Q: How does an antibody grip a site that mixes acidic and basic side chains on a helix with hydrophobic groups and exposed loop backbone? The target is a helix-turn-helix transcriptional regulator from Sphingomonadaceae, possibly just one domain of it.

The target sequence is: MIISQLLDAQPHLTTRECEILECVALGMSAKEIARHVSLAPRTVERYIENMRLKMHARNSAHMVACGVFYGVIHVPS

The starting antibody Fv is: VH: QVQLVQSGAEVKKPGASVKVSCKAFGYTFTSHNIHWVRQAPGQGLEWVGWINPQVGVTKYAQKFQGRVTMTRDTSISTAYMELSRLRSDDTAVYYCARGDFITGGRNLAVWGQGTMVTVSS VL: DIQMTQSPSSVSASVGDRVTIACRASQDVDKYVNWYQQRPGKAPQLLIYAANKLQSGVPSRFSGSGSGTDFTLTINSLQPEDFATYYCQQVDSLPSTFGGGTKLEIK

Predicted complex (target, then binder):
């Protein structure tokens, strides 16, 4: 039921957004992500907040879980 | 060595369906998206869609929505693309390609050899 | 959908020449443009990703530049094996879209 609702409301993520979401899933801080993707930390924070709102996520963990259900990131094996 | 191996050429009549397979070797099949791209004879490349094999979620280009179905069988590391209600303008080489996980799974570094699908009466 | 307009559609050049191929996106795609080489009868091969990053195994005479809407692929000192068709692809938004191709022919 909940998974079905998330799949029906699949968000449009750009490649930049997916890239940052992958870093969040790896546990990186905004400062670490900024260095990795060559952006300012404040810009990374804005991406994360905007993604969280776009995905209707309550926090970063919920956002990562949604990313897996939407198929935009993969769980490491 | 990372490799994608596709099923053989198909000849079909208009109105039929075709299912092309793409078997993955040399990596964890569920860790990367599989994209399908076609090329009509003498023409450019056209993105058909992709599947995330870990969860089975798909996205199709609008022009194929309702006629294409992408599936996978993780037990044999194989992706499938089925195209129904074939028309003569579906004649093309159909490629599978592996996405790159690091960049959102959208860079196509590894390609299958292509499967020619000919639709003629 | 994002349209990718590639120019020119064909180029005649000699071994040793410098060739530049352009690609324009119908909207801002950040740096998320790839370039592919396709030889006759073969699958495409990735040359450049993220506008300017060289794929492993690709000769350094290939380079890419651009961001936003305007992108270029440059081949310095053209070699005989470089005569092929080249495609750009935007990968920022799905559906992903390709340019119409540029056929590079020997003069």
């Amino acid at each position: 039921m909940i998974i079905s609702q998330l799949l029906d409301a699949q968000p449009h993520l750009t490649t930049r957004e997916c890239e940052i979401l992958e870093c969040v899933a790896l546990g990186m801080s905004a400062k670490e992500i900024a260095r990795h993707v060559s952006l300012a930390p404040r810009t990374v924070e804005r991406y994360i907040e905007n993604m969280r709102l776009k995905m209707h996520a309550r926090n970063s963990a919920h956002m990562v879980a949604c990313g897996v259900f939407y198929g935009v990131i993969h769980v490491p094996s | 060595q990372v490799q994608l191996v596709q099923s053989g050429a198909e000849v079909k009549k208009p109105g039929a369906s075709v299912k092309v397979s793409c078997k993955a070797f040399g990596y964890t099949f569920t860790s990367h998206n599989i994209h399908w791209v076609r090329q009509a004879p003498g023409q450019g490349l056209e993105w058909v869609g992709w599947i995330n094999p870990q969860v089975g979620v798909t996205k199709y280009a609008q022009k194929f929505q309702g006629r294409v179905t992408m599936t996978r069988d993780t037990s044999i590391s194989t992706a499938y693309m089925e195209l129904s209600r074939l028309r003569s303008d579906d004649t093309a080489v159909y490629y599978c390609a592996r996405g790159d996980f690091i960049t959102g799974g959208r860079n196509l570094a590894v390609w299958g050899q292509g499967t020619m699908v000919t639709v003629s009466s | 959908d994002i349209q990718m307009t590639q120019s020119p559609s064909s180029v005649s050049a000699s071994v040793g020449d410098r060739v530049t191929i352009a690609c324009r996106a119908s909207q801002d795609v950040d740096k998320y443009v790839n370039w592919y080489q396709q030889r006759p009868g073969k699958a495409p091969q990735l040359l450049i990703y993220a506008a300017n990053k060289l794929q492993s195994g690709v000769p350094s005479r290939f380079s890419g530049s651009g961001s936003g809407t305007d992108f270029t692929l440059t081949i310095n000192s053209l070699q005989p094996e470089d005569f092929a068709t080249y495609y750009c692809q935007q990968v920022d938004s799905l559906p992903s879209t390709f340019g119409g191709g540029t056929k590079l022919e020997i003069k």

A: The structures and binding effects here all come from computational prediction, with nothing measured. HC and LC mark the binder's heavy and light chains, and residues with neither label belong to the target. Numbering runs sequentially along each chain and follows no antibody scheme. Each step is compared with the reference, the best design so far.

Q: Can I put serine in place of HC Thr103 without losing binding?

A: Yes, predicted binding improves, and this becomes the reference. In CDR-H3, threonine only grazes the target's Thr15 and Glu22. Serine hydrogen-bonds to Glu19, and its backbone bonds to Glu22. Shedding the methyl group may let the hydroxyl settle closer to the acidic helix face.

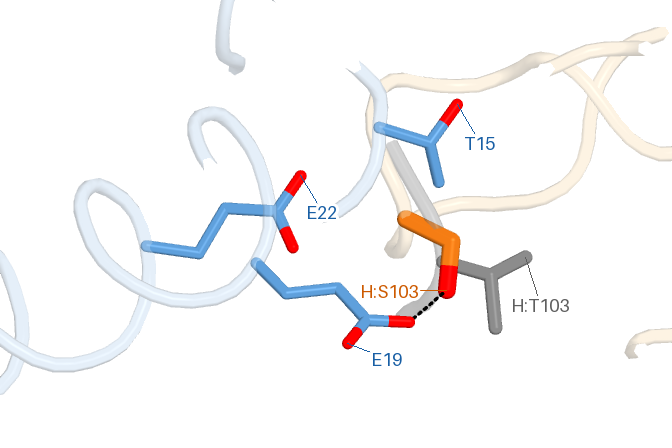
Serine (orange) in place of HC Thr103 (gray), with target Thr15, Glu19 and Glu22 in blue. Here and below, any dashes link polar atoms that lie close in one sampled model; some don't hold up in repeat predictions, and the text doesn't count them.

Q: What happens to affinity with isoleucine in place of HC Gly104?

A: Predicted affinity falls. Isoleucine rests against Cys18 and Val72 but gives up glycine's backbone hydrogen bond to Glu22. The bonds from HC Ser103 to Glu19 and HC Asn52 to His74 also go, as does HC Phe101's contact with Pro76. The new packing apparently cannot repay those losses.

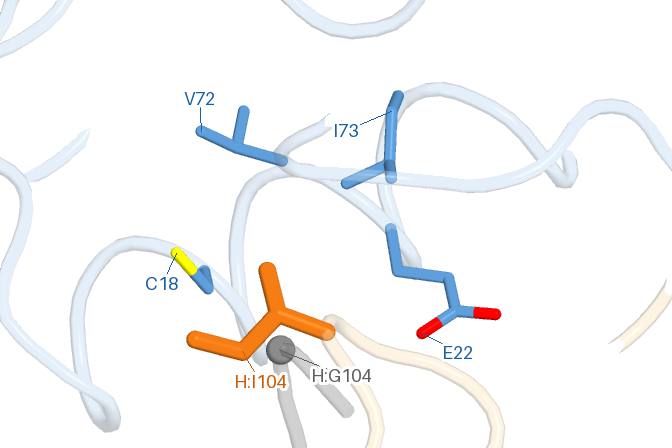
Isoleucine in place of HC Gly104, with target Cys18, Glu22, Val72 and Ile73.

Q: With arginine in place of HC Trp50, does the antibody bind more or less avidly?

A: More avidly, by prediction, so arginine joins the reference. The CDR-H2 tryptophan scarcely reaches Gly71, whereas arginine hydrogen-bonds to Gln10. A long, flexible donor seems to suit this polar target loop better than a rigid ring.

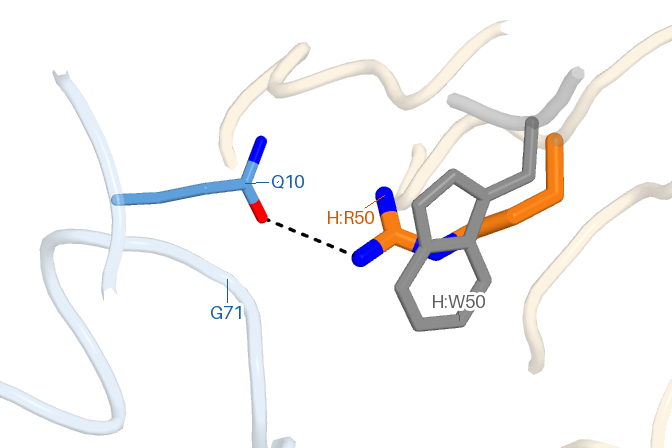
Arginine in place of HC Trp50, with target Gln10 and Gly71.

Q: How would binding shift with proline in place of HC Gln54?

A: It is expected to weaken. This CDR-H2 glutamine lies against His74 and Val75 and hydrogen-bonds to the Val75 backbone. Proline, which cannot donate a hydrogen bond, keeps no consistent contact. HC Val55 gains packing against Phe69, but HC Asn52 loses its bond to the Gly71 backbone.

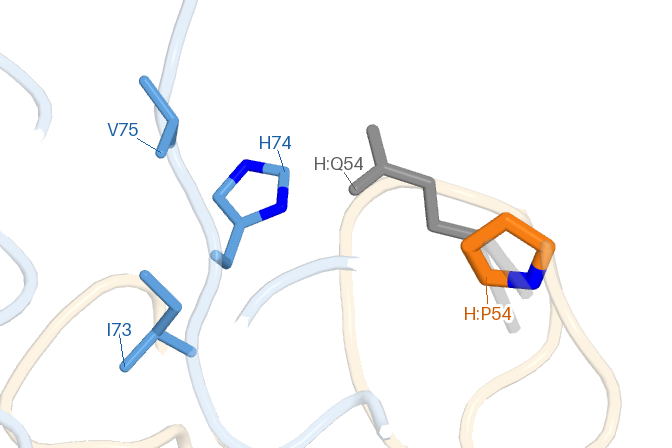
Proline in place of HC Gln54, with target Ile73, His74 and Val75.

Q: Is the variant with serine in place of HC Gln54 stronger or weaker than the reference?

A: Weaker, as modelled, so glutamine stays. Serine also fails to hold the target loop. HC Val57 picks up Leu7, while HC Ser103 stops packing against Glu19. Since serine is polar, its result suggests that the position needs reach as well as a donor.

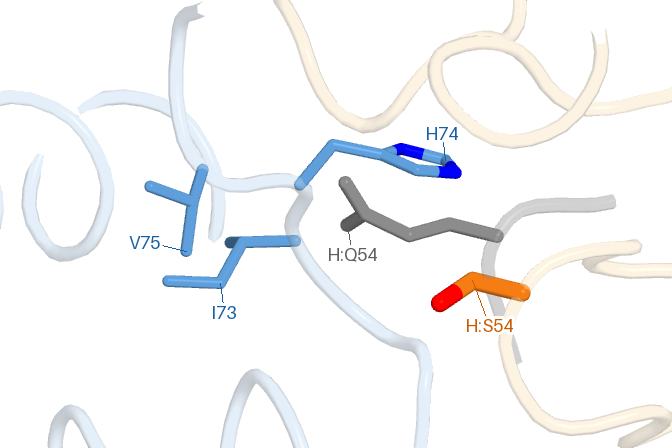
Serine in place of HC Gln54, with target Ile73, His74 and Val75.

Q: Can I use leucine in place of HC Gly104 and keep binding?

A: No, predicted binding drops sharply. Leucine finds no lasting contact and forfeits the backbone bond to Glu22. As with isoleucine, HC Ser103 loses its bond to Glu19 and HC Phe101 leaves Pro76, although LC Asp92 gains a backbone bond to Thr15. Glycine probably permits a loop shape that both bulky residues disturb.

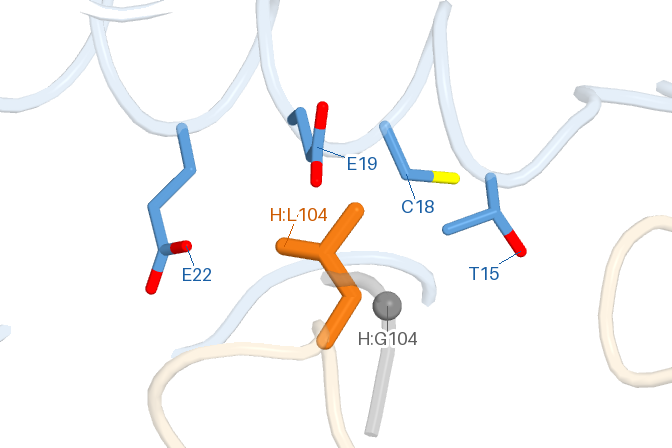
Leucine in place of HC Gly104, with target Thr15, Cys18, Glu19 and Glu22.

Q: What does tyrosine in place of LC Asp30 do to affinity?

A: Computed affinity falls a long way. This CDR-L1 aspartate forms a salt bridge with Arg16. Tyrosine hydrogen-bonds to that arginine and lies against it, and the positive charge of LC Lys31 no longer sits close to it. Even together, these changes seem a poor replacement for the charge pair.

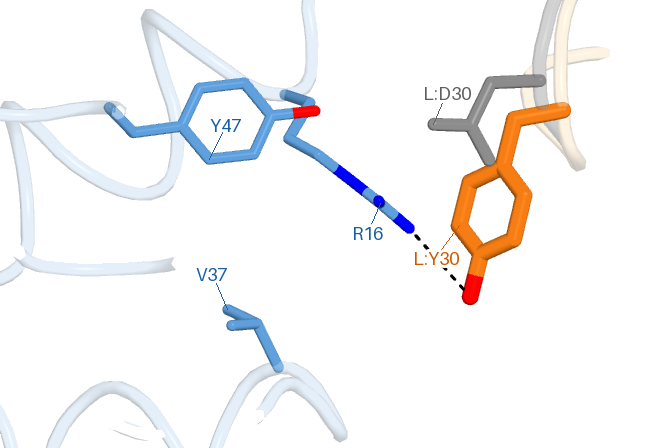
Tyrosine in place of LC Asp30, with target Arg16, Val37 and Tyr47.

Q: Does phenylalanine in place of HC Ile102 make binding more or less avid?

A: More avid, the prediction says, and the substitution is carried forward. Isoleucine only brushes Glu22, while phenylalanine packs against it. Glutamate has nonpolar carbons behind its charged tip, and a broad ring may cover them better than a branched side chain.

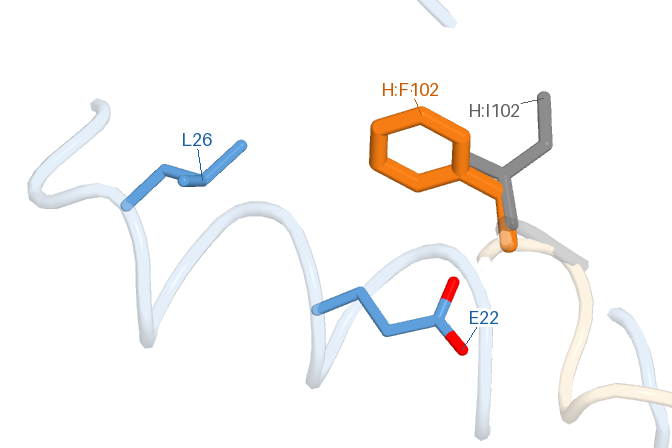
Phenylalanine in place of HC Ile102, with target Glu22 and Leu26.

Q: How would binding respond to lysine in place of HC Ser103?

A: It is predicted to weaken. Lysine keeps the backbone bond to Glu22 and forms a salt bridge with Glu19, and HC Phe102 gains contact with Leu26. Those contacts look favorable and do not readily explain the result. With serine also ahead of threonine, a compact fit against Glu19 may matter more here than charge.

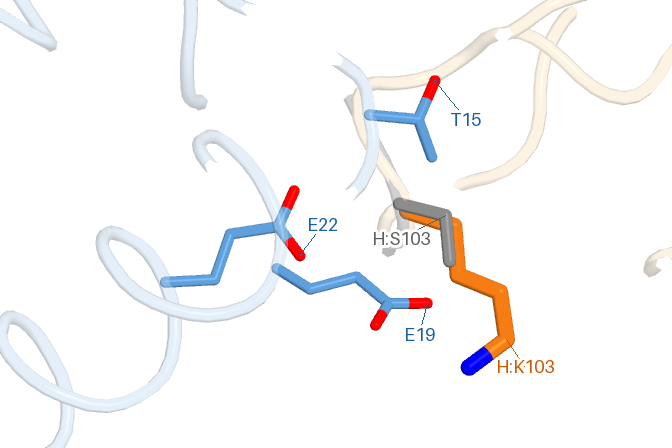
Lysine in place of HC Ser103, with target Thr15, Glu19 and Glu22.

Q: Does threonine in place of HC His32 give a stronger or weaker binder?

A: Neither: it is modelled about on par, and the reference stands. Both residues merely skim His74 from CDR-H1. HC Phe101 loses its packing against Pro76, at little apparent cost.

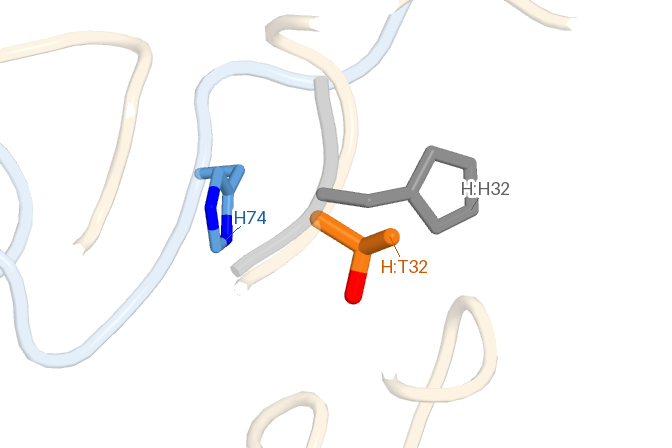
Threonine in place of HC His32, with target His74.

Q: Can I order serine in place of HC Arg106 without giving up binding?

A: No, expected binding drops steeply. This CDR-H3 arginine hydrogen-bonds to Thr15 and the Leu13 backbone, while serine makes no stable contact. HC Ser103 loses its bond to Glu19, and packing goes between HC Gln54 and His74 and between HC Val57 and Tyr70. New contacts elsewhere with His74, Leu26 and Glu19 do not appear to compensate.

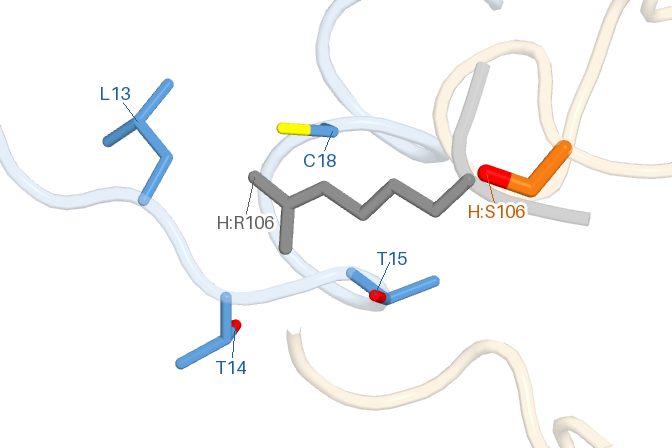
Serine in place of HC Arg106, with target Leu13, Thr14, Thr15 and Cys18.

Q: What happens to affinity with arginine in place of HC Phe101?

A: Predicted affinity holds about steady, and phenylalanine stays. Its ring sits against His74 and Pro76, whereas arginine has only glancing contact with Glu22, Val75 and Pro76. The contacts do not show why losing that packing costs so little.

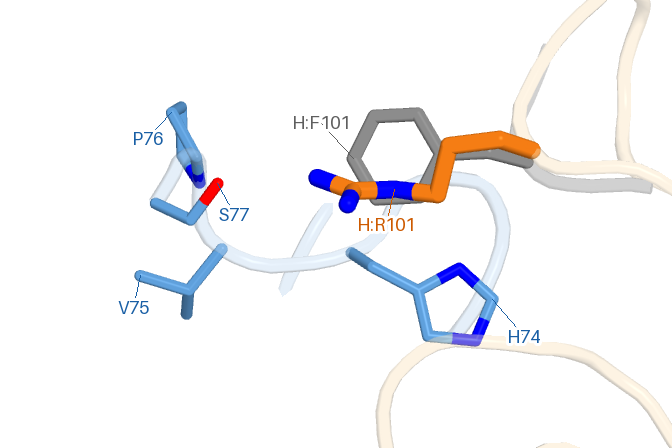
Arginine in place of HC Phe101, with target His74, Val75, Pro76 and Ser77.

Q: With threonine in place of HC Arg106, is binding more or less avid?

A: Far less avid, as computed. Threonine just grazes Thr15 and makes none of arginine's hydrogen bonds. HC Ser103 loses its bond and packing with Glu19, and LC Asp92 trades packing against Thr14 for a backbone bond to Thr15. Like serine, threonine seems too short to do arginine's job.

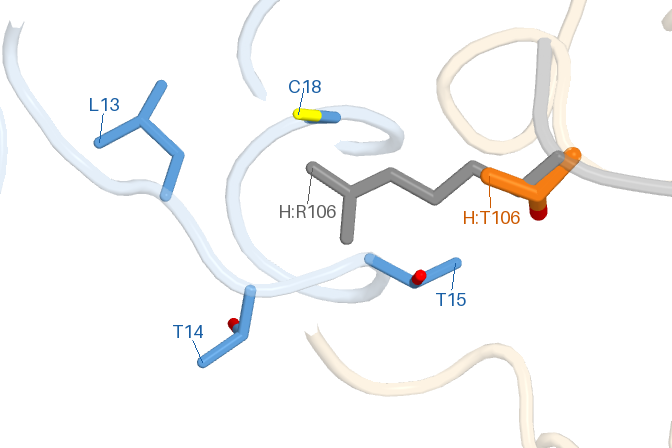
Threonine in place of HC Arg106, with target Leu13, Thr14, Thr15 and Cys18.

Q: How would binding shift with histidine in place of HC Phe102?

A: It is expected to weaken greatly. Histidine gives up the packing against Glu22 and hardly meets Glu19. Its neighbors suffer too: HC Ser103 loses its packing against Glu19 and its backbone bond to Glu22, and HC Phe101 leaves Pro76. Taken with isoleucine, this suggests that the position favors a side chain that is both aromatic and nonpolar.

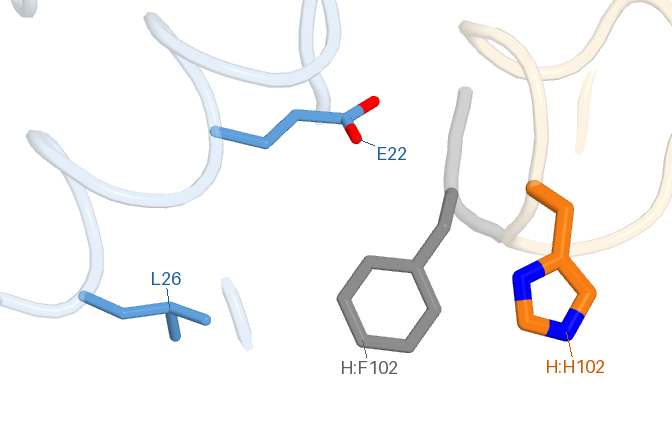
Histidine in place of HC Phe102, with target Glu22 and Leu26.

Q: Is the variant with methionine in place of HC Phe101 stronger or weaker?

A: It is predicted to be about level, leaving the reference unchanged. Methionine lets go of His74 and Pro76 and only brushes Glu22. Since arginine is also tolerated, the ring's packing probably contributes little.

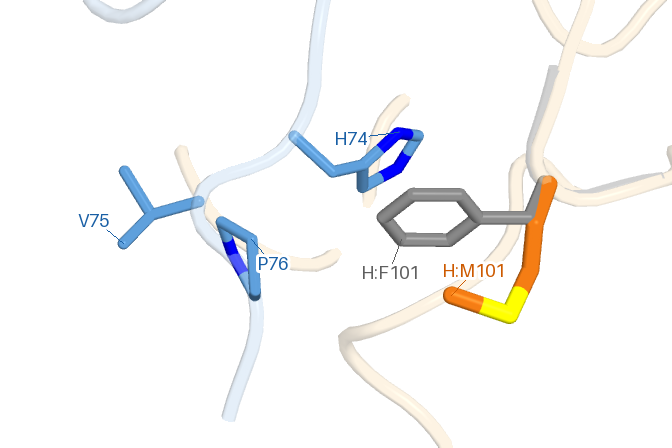
Methionine in place of HC Phe101, with target His74, Val75 and Pro76.

Q: Can I put leucine in place of LC Tyr32 without losing binding?

A: No, modelled binding drops heavily. This CDR-L1 tyrosine lies across Thr15, Arg16 and Glu19 and hydrogen-bonds to both charged residues. Leucine retains only the packing against Thr15. LC Asp92 also loses a bond to the Thr15 backbone, though LC Lys31 no longer crowds the like charge of Arg16. Tyrosine's combination of ring and hydroxyl likely suits this mixed surface.

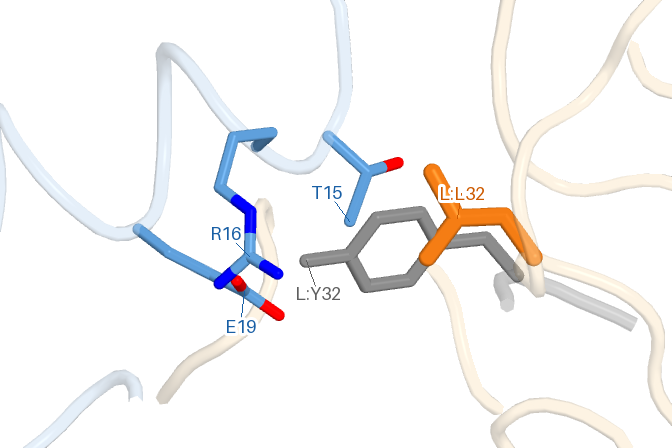
Leucine in place of LC Tyr32, with target Thr15, Arg16 and Glu19.

Q: Which design comes out best overall?

A: It has serine in place of HC Thr103, arginine in place of HC Trp50 and phenylalanine in place of HC Ile102. It is predicted to bind far better than the start, with a confidently modelled interface.

Its sequence is: VH: QVQLVQSGAEVKKPGASVKVSCKAFGYTFTSHNIHWVRQAPGQGLEWVGRINPQVGVTKYAQKFQGRVTMTRDTSISTAYMELSRLRSDDTAVYYCARGDFFSGGRNLAVWGQGTMVTVSS VL: DIQMTQSPSSVSASVGDRVTIACRASQDVDKYVNWYQQRPGKAPQLLIYAANKLQSGVPSRFSGSGSGTDFTLTINSLQPEDFATYYCQQVDSLPSTFGGGTKLEIK

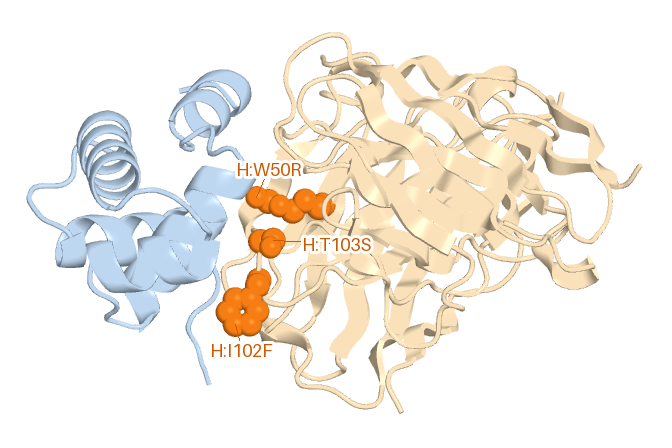
The whole final complex, with the target pale blue, the binder pale orange and the side chains that differ from the start as orange spheres.

Q: What does this target want from a binder?

A: Around the helix from Thr15 to Glu22, the predictions favor an acidic LC Asp30 facing Arg16, the ring and hydroxyl of LC Tyr32, and the long donor HC Arg106 reaching Leu13 and Thr15. Against the glutamates they favor a nonpolar ring at HC Phe102, a small hydroxyl at HC Ser103 and no side chain at HC Gly104.

Along the target's loops, they favor the polar reach of HC Gln54 toward Val75, alongside HC Asn33 and HC Asn52, which bond to His74 but are not varied here. HC Arg50 is also preferred to tryptophan, though the reason is uncertain: in the final complex, the bond to Gln10 comes from the HC Thr58 backbone instead.

HC His32 and HC Phe101 tolerate the substitutions tried. Elsewhere, the predictions argue against adding bulk at HC Ser103 or HC Gly104, putting a polar ring at HC Phe102, shortening HC Gln54 or HC Arg106, and giving up the charge of LC Asp30 or the hydrogen-bonding ring of LC Tyr32.